The target, a ribosomal subunit interface protein from the Parcubacteria group (possibly one domain of it), has this sequence: MNITIQATNFELTEAIKIYIHEKFDAFSRVLERWEKEGPLELKVEVAKTTQHHRHGDVFYAEVTLILPGKTLRAQDTEPDLHKAIDRVKDILHEEIKKYKDKQTV

The starting design is a minibinder of 89 residues: SALELDVDDELEIIAMVDGIDFWDYVREQQQQQQQQQQQQQQQQQQNAGAPLTIEELQRGYFERQKEKKRKYRRKAEERLRRRAAAAAQ

In silico complex, binder last:
């Protein structure tokens, strides 16, 4: 599984890259079942969205996982980036579970 | 193979490991540090120590998550071995 990370409106530090990798690499053993034609791509987008907020920074996280026959997406916005990433991981977990349950084999 | 976990077992391990989020872990570390500082102040004046960096907190968190993953994986593999042994009899 290949993880790509894009950050908008803030610096993508090594600490944040490590956190993202550690959180989403947890799915590697599950997902390798669908990697017969090569590694799956998991795209991570994170952004700081301060433009209309009176309470300080708000962080957006989004993941896109391209599976055979389906693209899974998860997104969340939180006052804290680690929380946004954690929420998105939980949502993706449920989406993978649904995808698995719909497989005919 | 009776010794290989299926997708449902692997997803369950992930769910069990994710039971404590990063900020719950950070709060626990801060409470422990405050208790230690209060105890040290009663004995003698020591440096409180610099607060943990985000990198140190992340490392400690993921080390804890790895230990939980090993624990739940061992439990799942033992159940699988016991089911396989029972089915062979």
């Amino acid at each position: 599984m290949n993880i790509t990370i894009q950050a908008t409106n803030f610096e993508l530090t090594e600490a944040i890259k490590i956190y993202i990798h550690e959180k989403f690499d947890a799915f590697s053993r599950v997902l390798e079942r669908w990697e017969k034609e090569g590694p799956l791509e998991l795209k991570v987008e994170v952004a700081k969205t301060t433009q209309h907020h009176r309470h300080g920074d708000v962080f957006y996280a989004e993941v896109t996982l391209i599976l055979p026959g389906k693209t899974l997406r998860a997104q969340d916005t939180e006052p804290d980036l680690h929380k946004a990433i954690d929420r998105v991981k939980d949502i993706l977990h449920e989406e993978i579970k649904k995808y698995k349950d719909k497989q005919t084999v | 193979s009776a010794l290989e976990l299926d997708v449902d077992d692997e997803l369950e391990i992930i769910a069990m490991v994710d039971g404590i989020d990063f900020w719950d872990y950070v709060r626990e570390q801060q409470q422990q540090q405050q208790q230690q500082q209060q105890q040290q102040q009663q004995q003698q004046q020591q440096n409180a120590g610099a607060p943990l960096t985000i990198e140190e907190l992340q490392r400690g968190y993921f080390e804890r998550q790895k230990e939980k993953k090993r624990k739940y994986r061992r439990k799942a593999e033992e159940r699988l071995r016991r089911r396989a042994a029972a089915a062979a009899q």

The site is almost entirely helical. One stretch of the target contributes A15, Y19, E22, K23, A26, F27, R29, V30 and R33. Another runs from the loop residue D80 through H82, K83, D86, K89, D90, H93, I96, K97, K100 and D101. Aromatic and aliphatic side chains thus lie among many charges, and all three binder helices reach this surface.

None of these binders was made or assayed, so every structure and outcome is computed. Each candidate mutates the binder and is compared with the baseline, the best design up to that point.

The first candidate is E10→Y/Q58→L/R73→W. Binder E10 lies against target V30 and forms a salt bridge with target R29, a residue that binder R73 also touches despite their like charge. Q58 rests on target A15 and Y19, hydrogen-bonding to the A15 backbone and to H82. Predicted affinity is far lower, and the binder has no reliable placement. Removing the repulsion at R73 evidently does not make up for the rest, which includes giving up a salt bridge and an amide's hydrogen bonds.

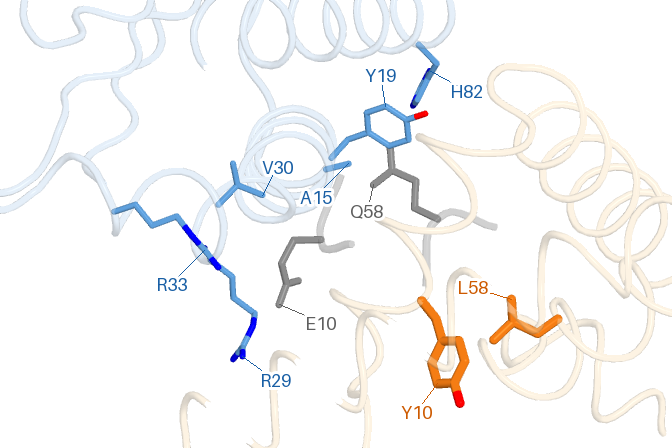
Q58→L and E10→Y overlaid on the baseline pose near target A15, Y19, R29, V30 and H82, with old side chains gray, new ones orange and target residues blue. In every panel, a dashed line is a polar contact in that particular model; the description keeps to bonds found in a majority of the models.

Next comes D6→G/E10→F/I14→E. Binder D6 grazes target R33, E10 pairs with target R29, and I14 sits against target F27 and H93. The predicted effect is strongly negative, with no dependable pose. Placing a carboxylate against the F27 ring is a plausible cost, though the other mutations may contribute.

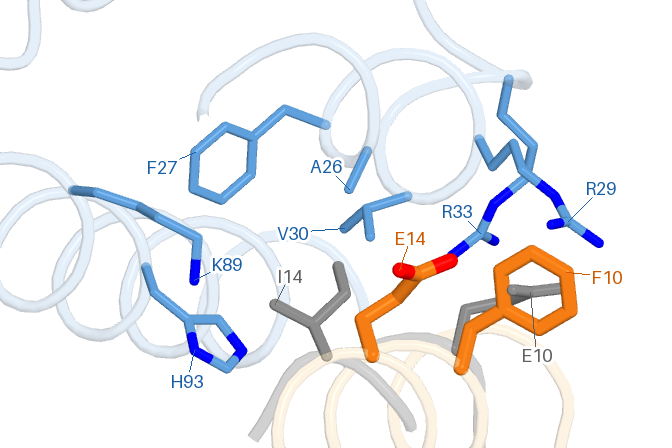
I14→E and E10→F near target F27, R29, V30 and H93.

F62→R replaces a ring in the binder's third helix that lies across target Y19, E22 and K23. This one mutation sharply lowers predicted affinity and leaves the pose uncertain. Arginine could in principle pair with E22, but it also brings positive charge toward K23, and it probably cannot cover this patch as a nonpolar ring does.

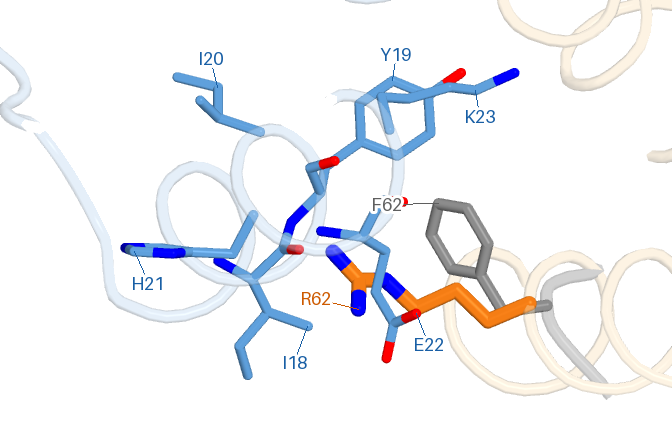
F62→R overlaid on the baseline pose beside target Y19, E22 and K23.

F22→S alters the binder's second helix, where the phenylalanine nestles against target Y19 and H82. The result is a large negative predicted effect and no well-defined complex. Serine is too short to fill the same space, so the ring's packing is the likely loss.

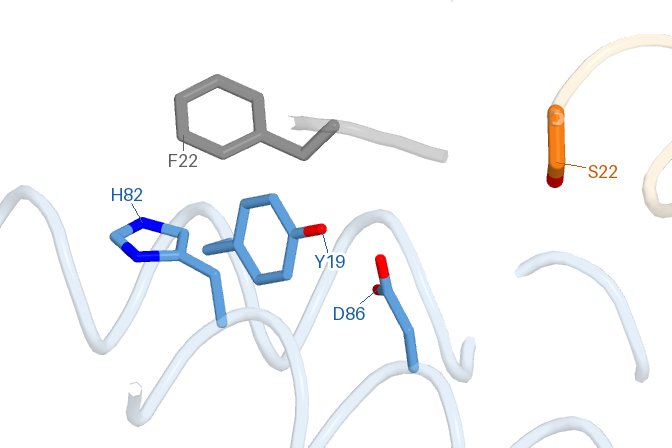
F22→S overlaid on the baseline pose near target Y19, H82 and D86.

A15→G removes a methyl group from the binder's first helix, at a residue that only brushes target H93. Predicted affinity falls steeply, and the binder no longer settles convincingly on the target. So slight a contact does not explain this. Glycine may destabilize the helix that presents binder L11, I14 and D18.

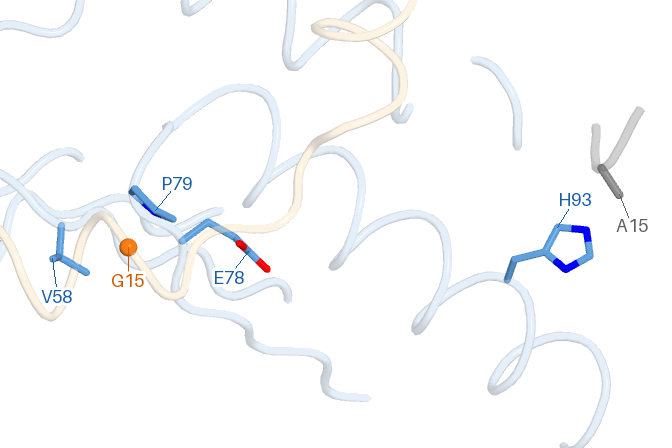
A15→G overlaid on the baseline pose, with target V58, E78, P79 and H93.

A48→P changes a binder loop residue with no lasting target contact. The predicted effect is positive, and this candidate becomes the baseline. The proline makes no lasting contact either, so the benefit is presumably indirect, perhaps a stiffer loop ahead of the third helix.

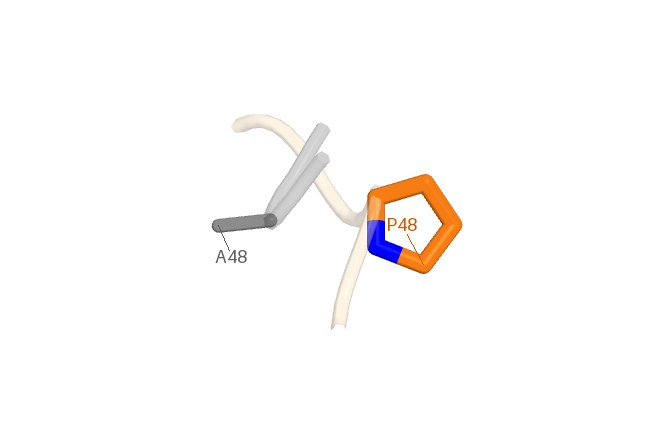
A48→P, with no target residue close enough to draw.

In D6→S/D9→E/W23→Q, binder D6 and D9 have no steady partner in the current baseline, and W23 just reaches target D80. Predicted affinity is much lower, and the pose is unresolved. These sparse contacts offer no explanation, and the loss cannot be assigned to any one mutation.

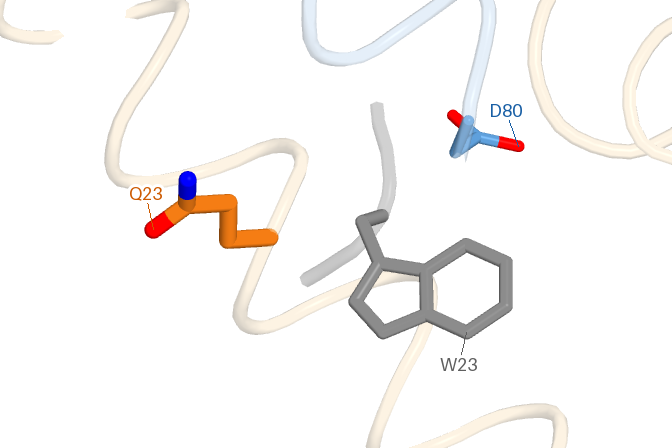
W23→Q overlaid on the baseline pose beside target D80.

E10→R/L11→K/F22→Y/E55→S involves all three helices. Binder E10 pairs with target R29, while L11 lies among target V30, H93 and K97. F22 contacts target Y19 and H82, its backbone now hydrogen-bonding to D86, and E55 touches target A15. The predicted effect is severely negative, with no credible binding position. Arginine facing R29 and lysine beside K97 would both be expected to repel, although neither is examined alone.

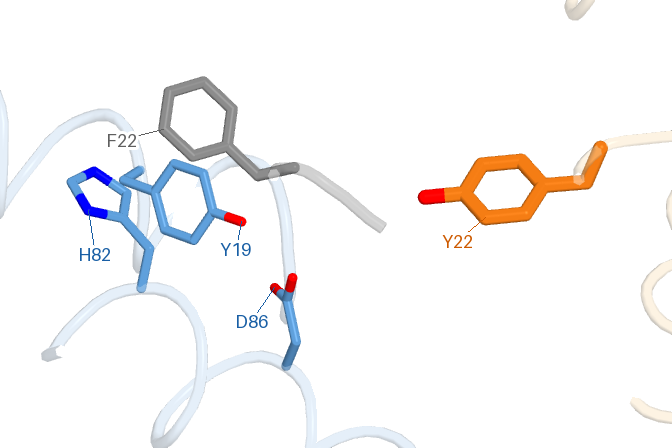
F22→Y overlaid on the baseline pose near target Y19, H82 and D86.

The following candidate is E10→Q/I14→K/D18→E/Q58→K. Binder E10 and D18 form salt bridges with target R29 and K89, respectively. I14 covers target F27 and H93, and Q58 hydrogen-bonds to target A15 and H82. Predicted affinity drops a long way, and no trustworthy pose emerges. The set adds positive charge against a site rich in lysine and arginine and takes away a hydrophobic contact, either of which could be responsible.

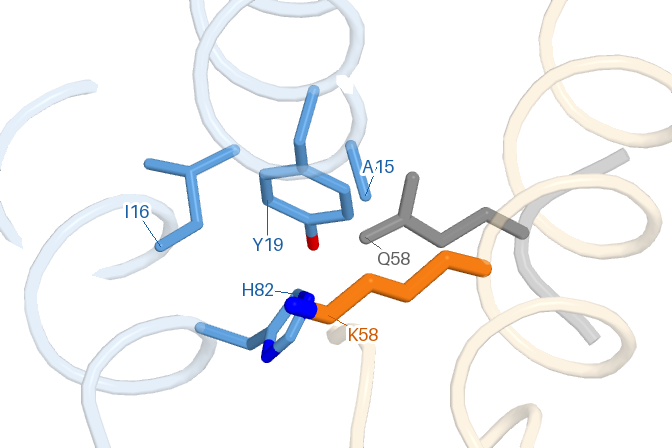
Q58→K overlaid on the baseline pose near target A15, Y19 and H82.

E10→Y/L11→E/Q58→Y replaces the binder's partner for target R29, its leucine against target V30, H93 and K97, and its amide between target A15 and H82. The predicted effect is large and negative, and the placement is doubtful. Like lysine, glutamate at position 11 would put a charge against nonpolar V30, which suggests a preference for a hydrophobic residue. The two tyrosines prevent a firm conclusion.

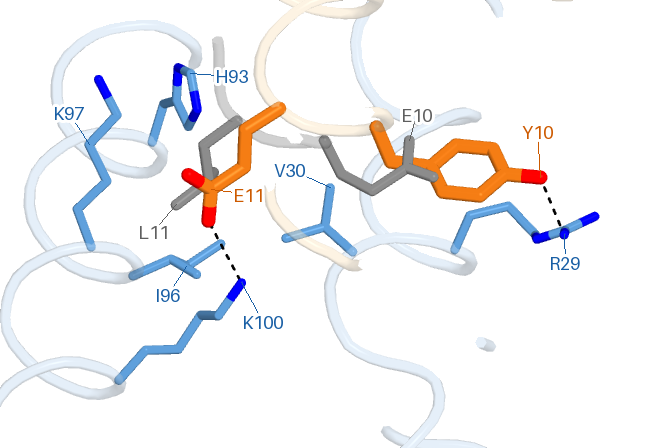
L11→E and E10→Y near target R29, V30, H93 and K97.

F22→Q/W23→N/Q58→I concentrates on one end of the site. Binder F22 and Q58 both contact target Y19 and H82, and W23 skims target D80. This candidate has far lower predicted affinity and no reliable pose. As with serine, a polar residue at position 22 probably forfeits the ring's packing, while isoleucine cannot supply the side-chain hydrogen bonds of Q58.

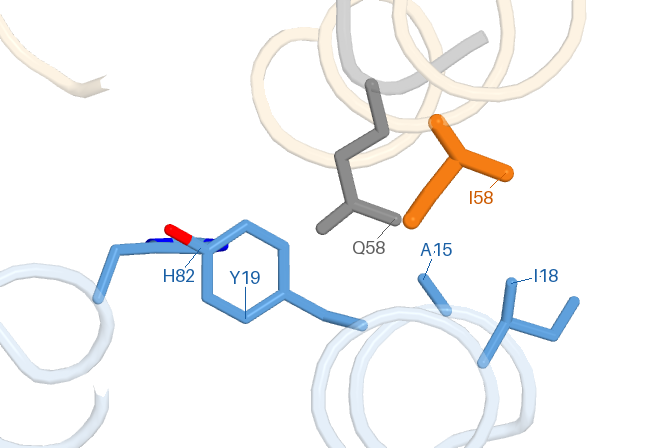
Q58→I near target A15, I18, Y19 and H82.

Q45→A/N47→A/K69→E changes two binder loop residues and one in the third helix, none in steady contact with the target. Predicted affinity is higher, and all three mutations enter the baseline. The new residues also lack steady contacts, but binder K66 gains a salt bridge with target E22. A small adjustment of the helix or a better charge balance could account for the gain, which belongs to the set as a whole.

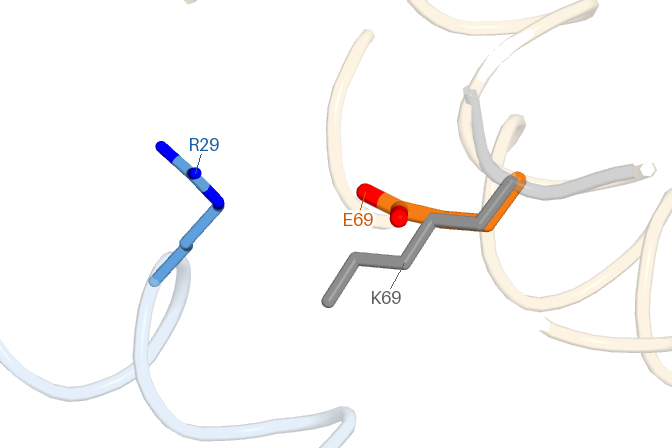
K69→E with target R29.

A84→L enlarges a residue near the end of the binder's third helix, clear of the target. Predicted affinity is essentially unchanged, and the baseline stands. Leucine also stays off the target, so its extra nonpolar surface apparently has nothing to bind.

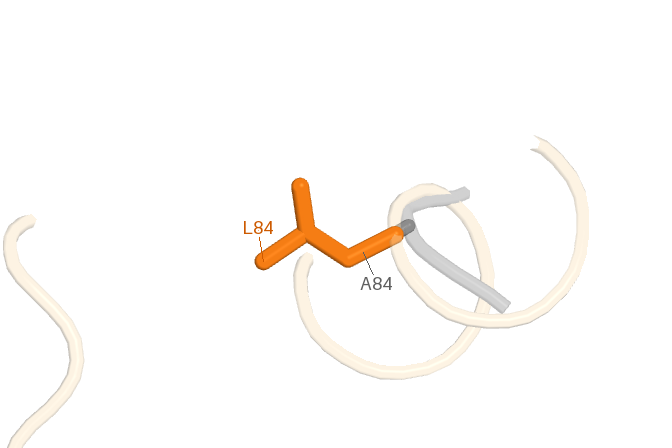
A84→L, with no target residue within drawing range.

Q37→G falls in the glutamine-rich part of the binder's second helix, again without steady target contact. The predicted effect is neutral, and the mutation is not kept. Glycine is tolerated here, unlike at binder position 15, perhaps because this stretch does less to position the contacting residues.

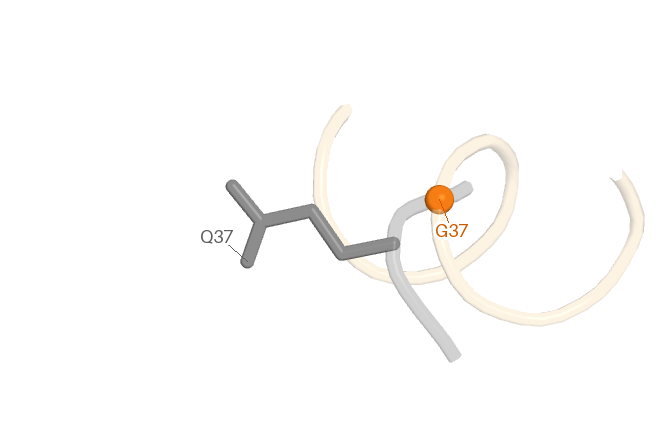
Q37→G, with no target residue nearby to show.

F62→Y adds a hydroxyl to the binder ring that spans target Y19, E22 and K23. Predicted affinity is lower. Tyrosine keeps only the contact with E22, and the salt bridge from binder K66 to that residue disappears. Together with the arginine result, this suggests that the position needs a ring without a polar tip.

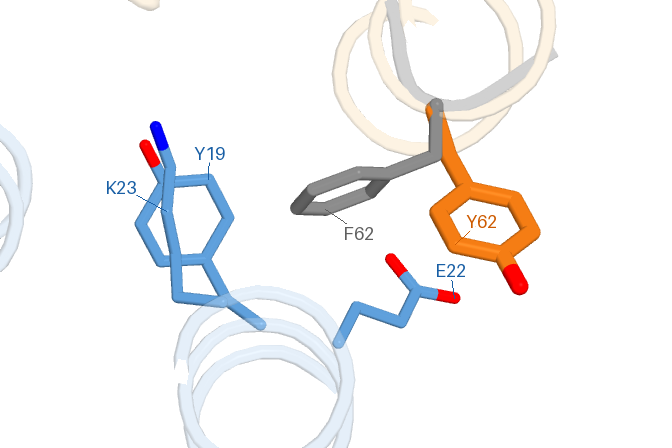
F62→Y beside target Y19, E22 and K23.

In A15→Q/Q58→F/Y61→W, binder A15 lightly touches target H93, and Q58 hydrogen-bonds to target A15 and H82. Y61 lies on target Y19 and K23, with a hydrogen bond to the lysine. The predicted effect is strongly negative. Q15 still only grazes H93, while F58 moves to target I18 and E22 and W61 to E22, both leaving Y19.

Elsewhere, binder I14 gains contact with target A26, D18 with target K23, and W23 with target H82. However, binder D21 loses its salt bridge to target K83, and F22 loses target H82 and D86. The larger rings may push the binder into a shifted position whose new contacts do not repay the lost ones.

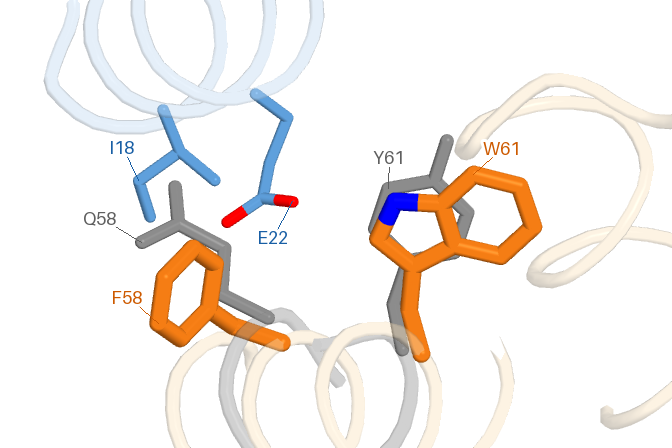
Q58→F and Y61→W near target I18 and E22, with the baseline binder overlaid on the new pose.

Next is G19→K/W23→Q/Q40→P/K68→L. Of these binder residues, only W23 steadily engages the target, resting on D80 and hydrogen-bonding to it in the current baseline. Predicted affinity rises, and all four mutations are carried forward. Q23 only brushes target D80 and K83, and the others make no lasting contact, so the interface does not explain the improvement. Replacing a helical glycine and adding a loop proline may steady the fold. W23→Q also appeared in a candidate that fared much worse, a reminder that a combined result does not reveal the worth of each mutation.

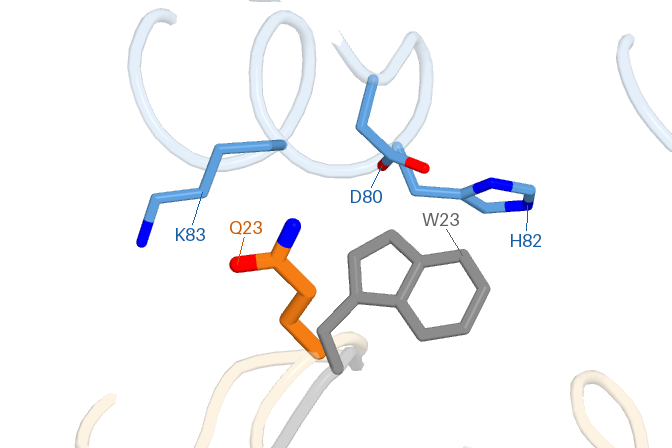
W23→Q near target D80, H82 and K83.

In D8→N/I14→T/F62→Y/R73→H, binder D8 forms a salt bridge with target K100 close to the like-charged D101. I14 sits on target F27 and H93, F62 covers target Y19, E22 and K23, and R73 touches target R29. Predicted affinity is much lower. N8 retains a hydrogen bond to K100 and H73 stays against R29, but T14 only skims target A26, V30 and K89, and Y62 again keeps just E22. Binder L5 also loses its backbone hydrogen bond to target R33, Y61 its packing on target K23, and K66 its salt bridge. Easing the like-charge encounters apparently cannot offset weaker packing and lost salt bridges.

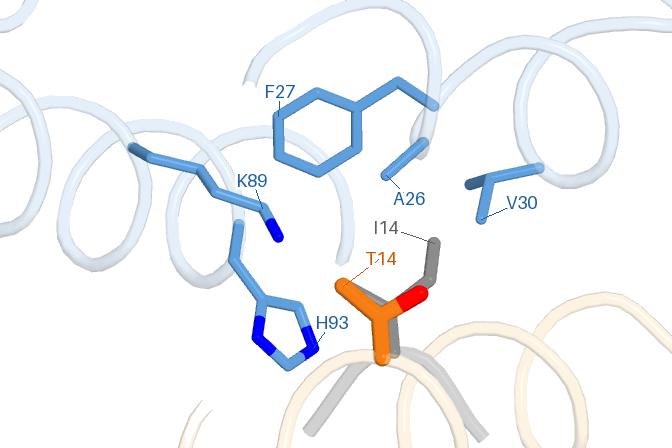
I14→T near target A26, F27, V30, K89 and H93.

The best design overall is the baseline carrying G19→K/W23→Q/Q40→P/Q45→A/N47→A/A48→P/K68→L/K69→E. Its predicted affinity is far higher than that of the starting design, and its interface is modelled with confidence.

Its sequence is: SALELDVDDELEIIAMVDKIDFQDYVREQQQQQQQQQQQPQQQQAQAPGAPLTIEELQRGYFERQKELERKYRRKAEERLRRRAAAAAQ

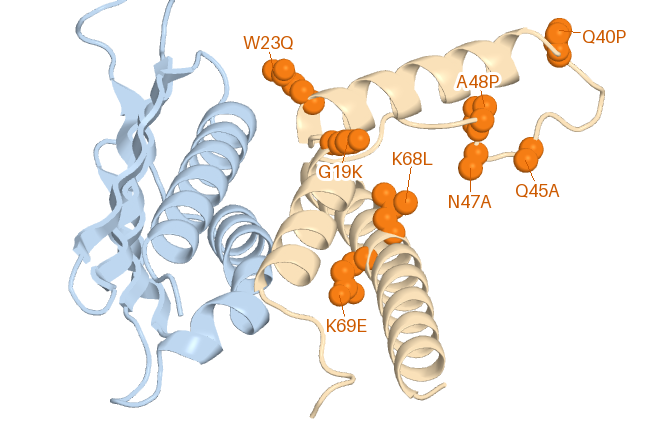
The whole final complex, with the target pale blue, the binder pale orange and side chains that differ from the start as orange spheres.

Against this target, the predictions favor phenylalanine at binder position 22, against target Y19 and H82, and at 62, across target Y19, E22 and K23. They also favor alanine over glycine at binder position 15. These preferences rest on single mutations. Combined mutations give weaker support for aliphatic L11 and I14 over target V30, F27 and H93, and for the hydrogen-bonding Q58 and Y61 beside target Y19.

Around this core, the favored design sets binder D8, D18 and D21 against target K100, K89 and K83, and binder K66 against target E22. Binder E10 stays on target R29 and V30, though without its original salt bridge. The predictions argue against polar or charged replacements in the hydrophobic core, bulkier rings at binder positions 58 and 61 together, and added positive charge facing the target's basic residues. They favor preserving the central contacts and refining the loops and helices that support them.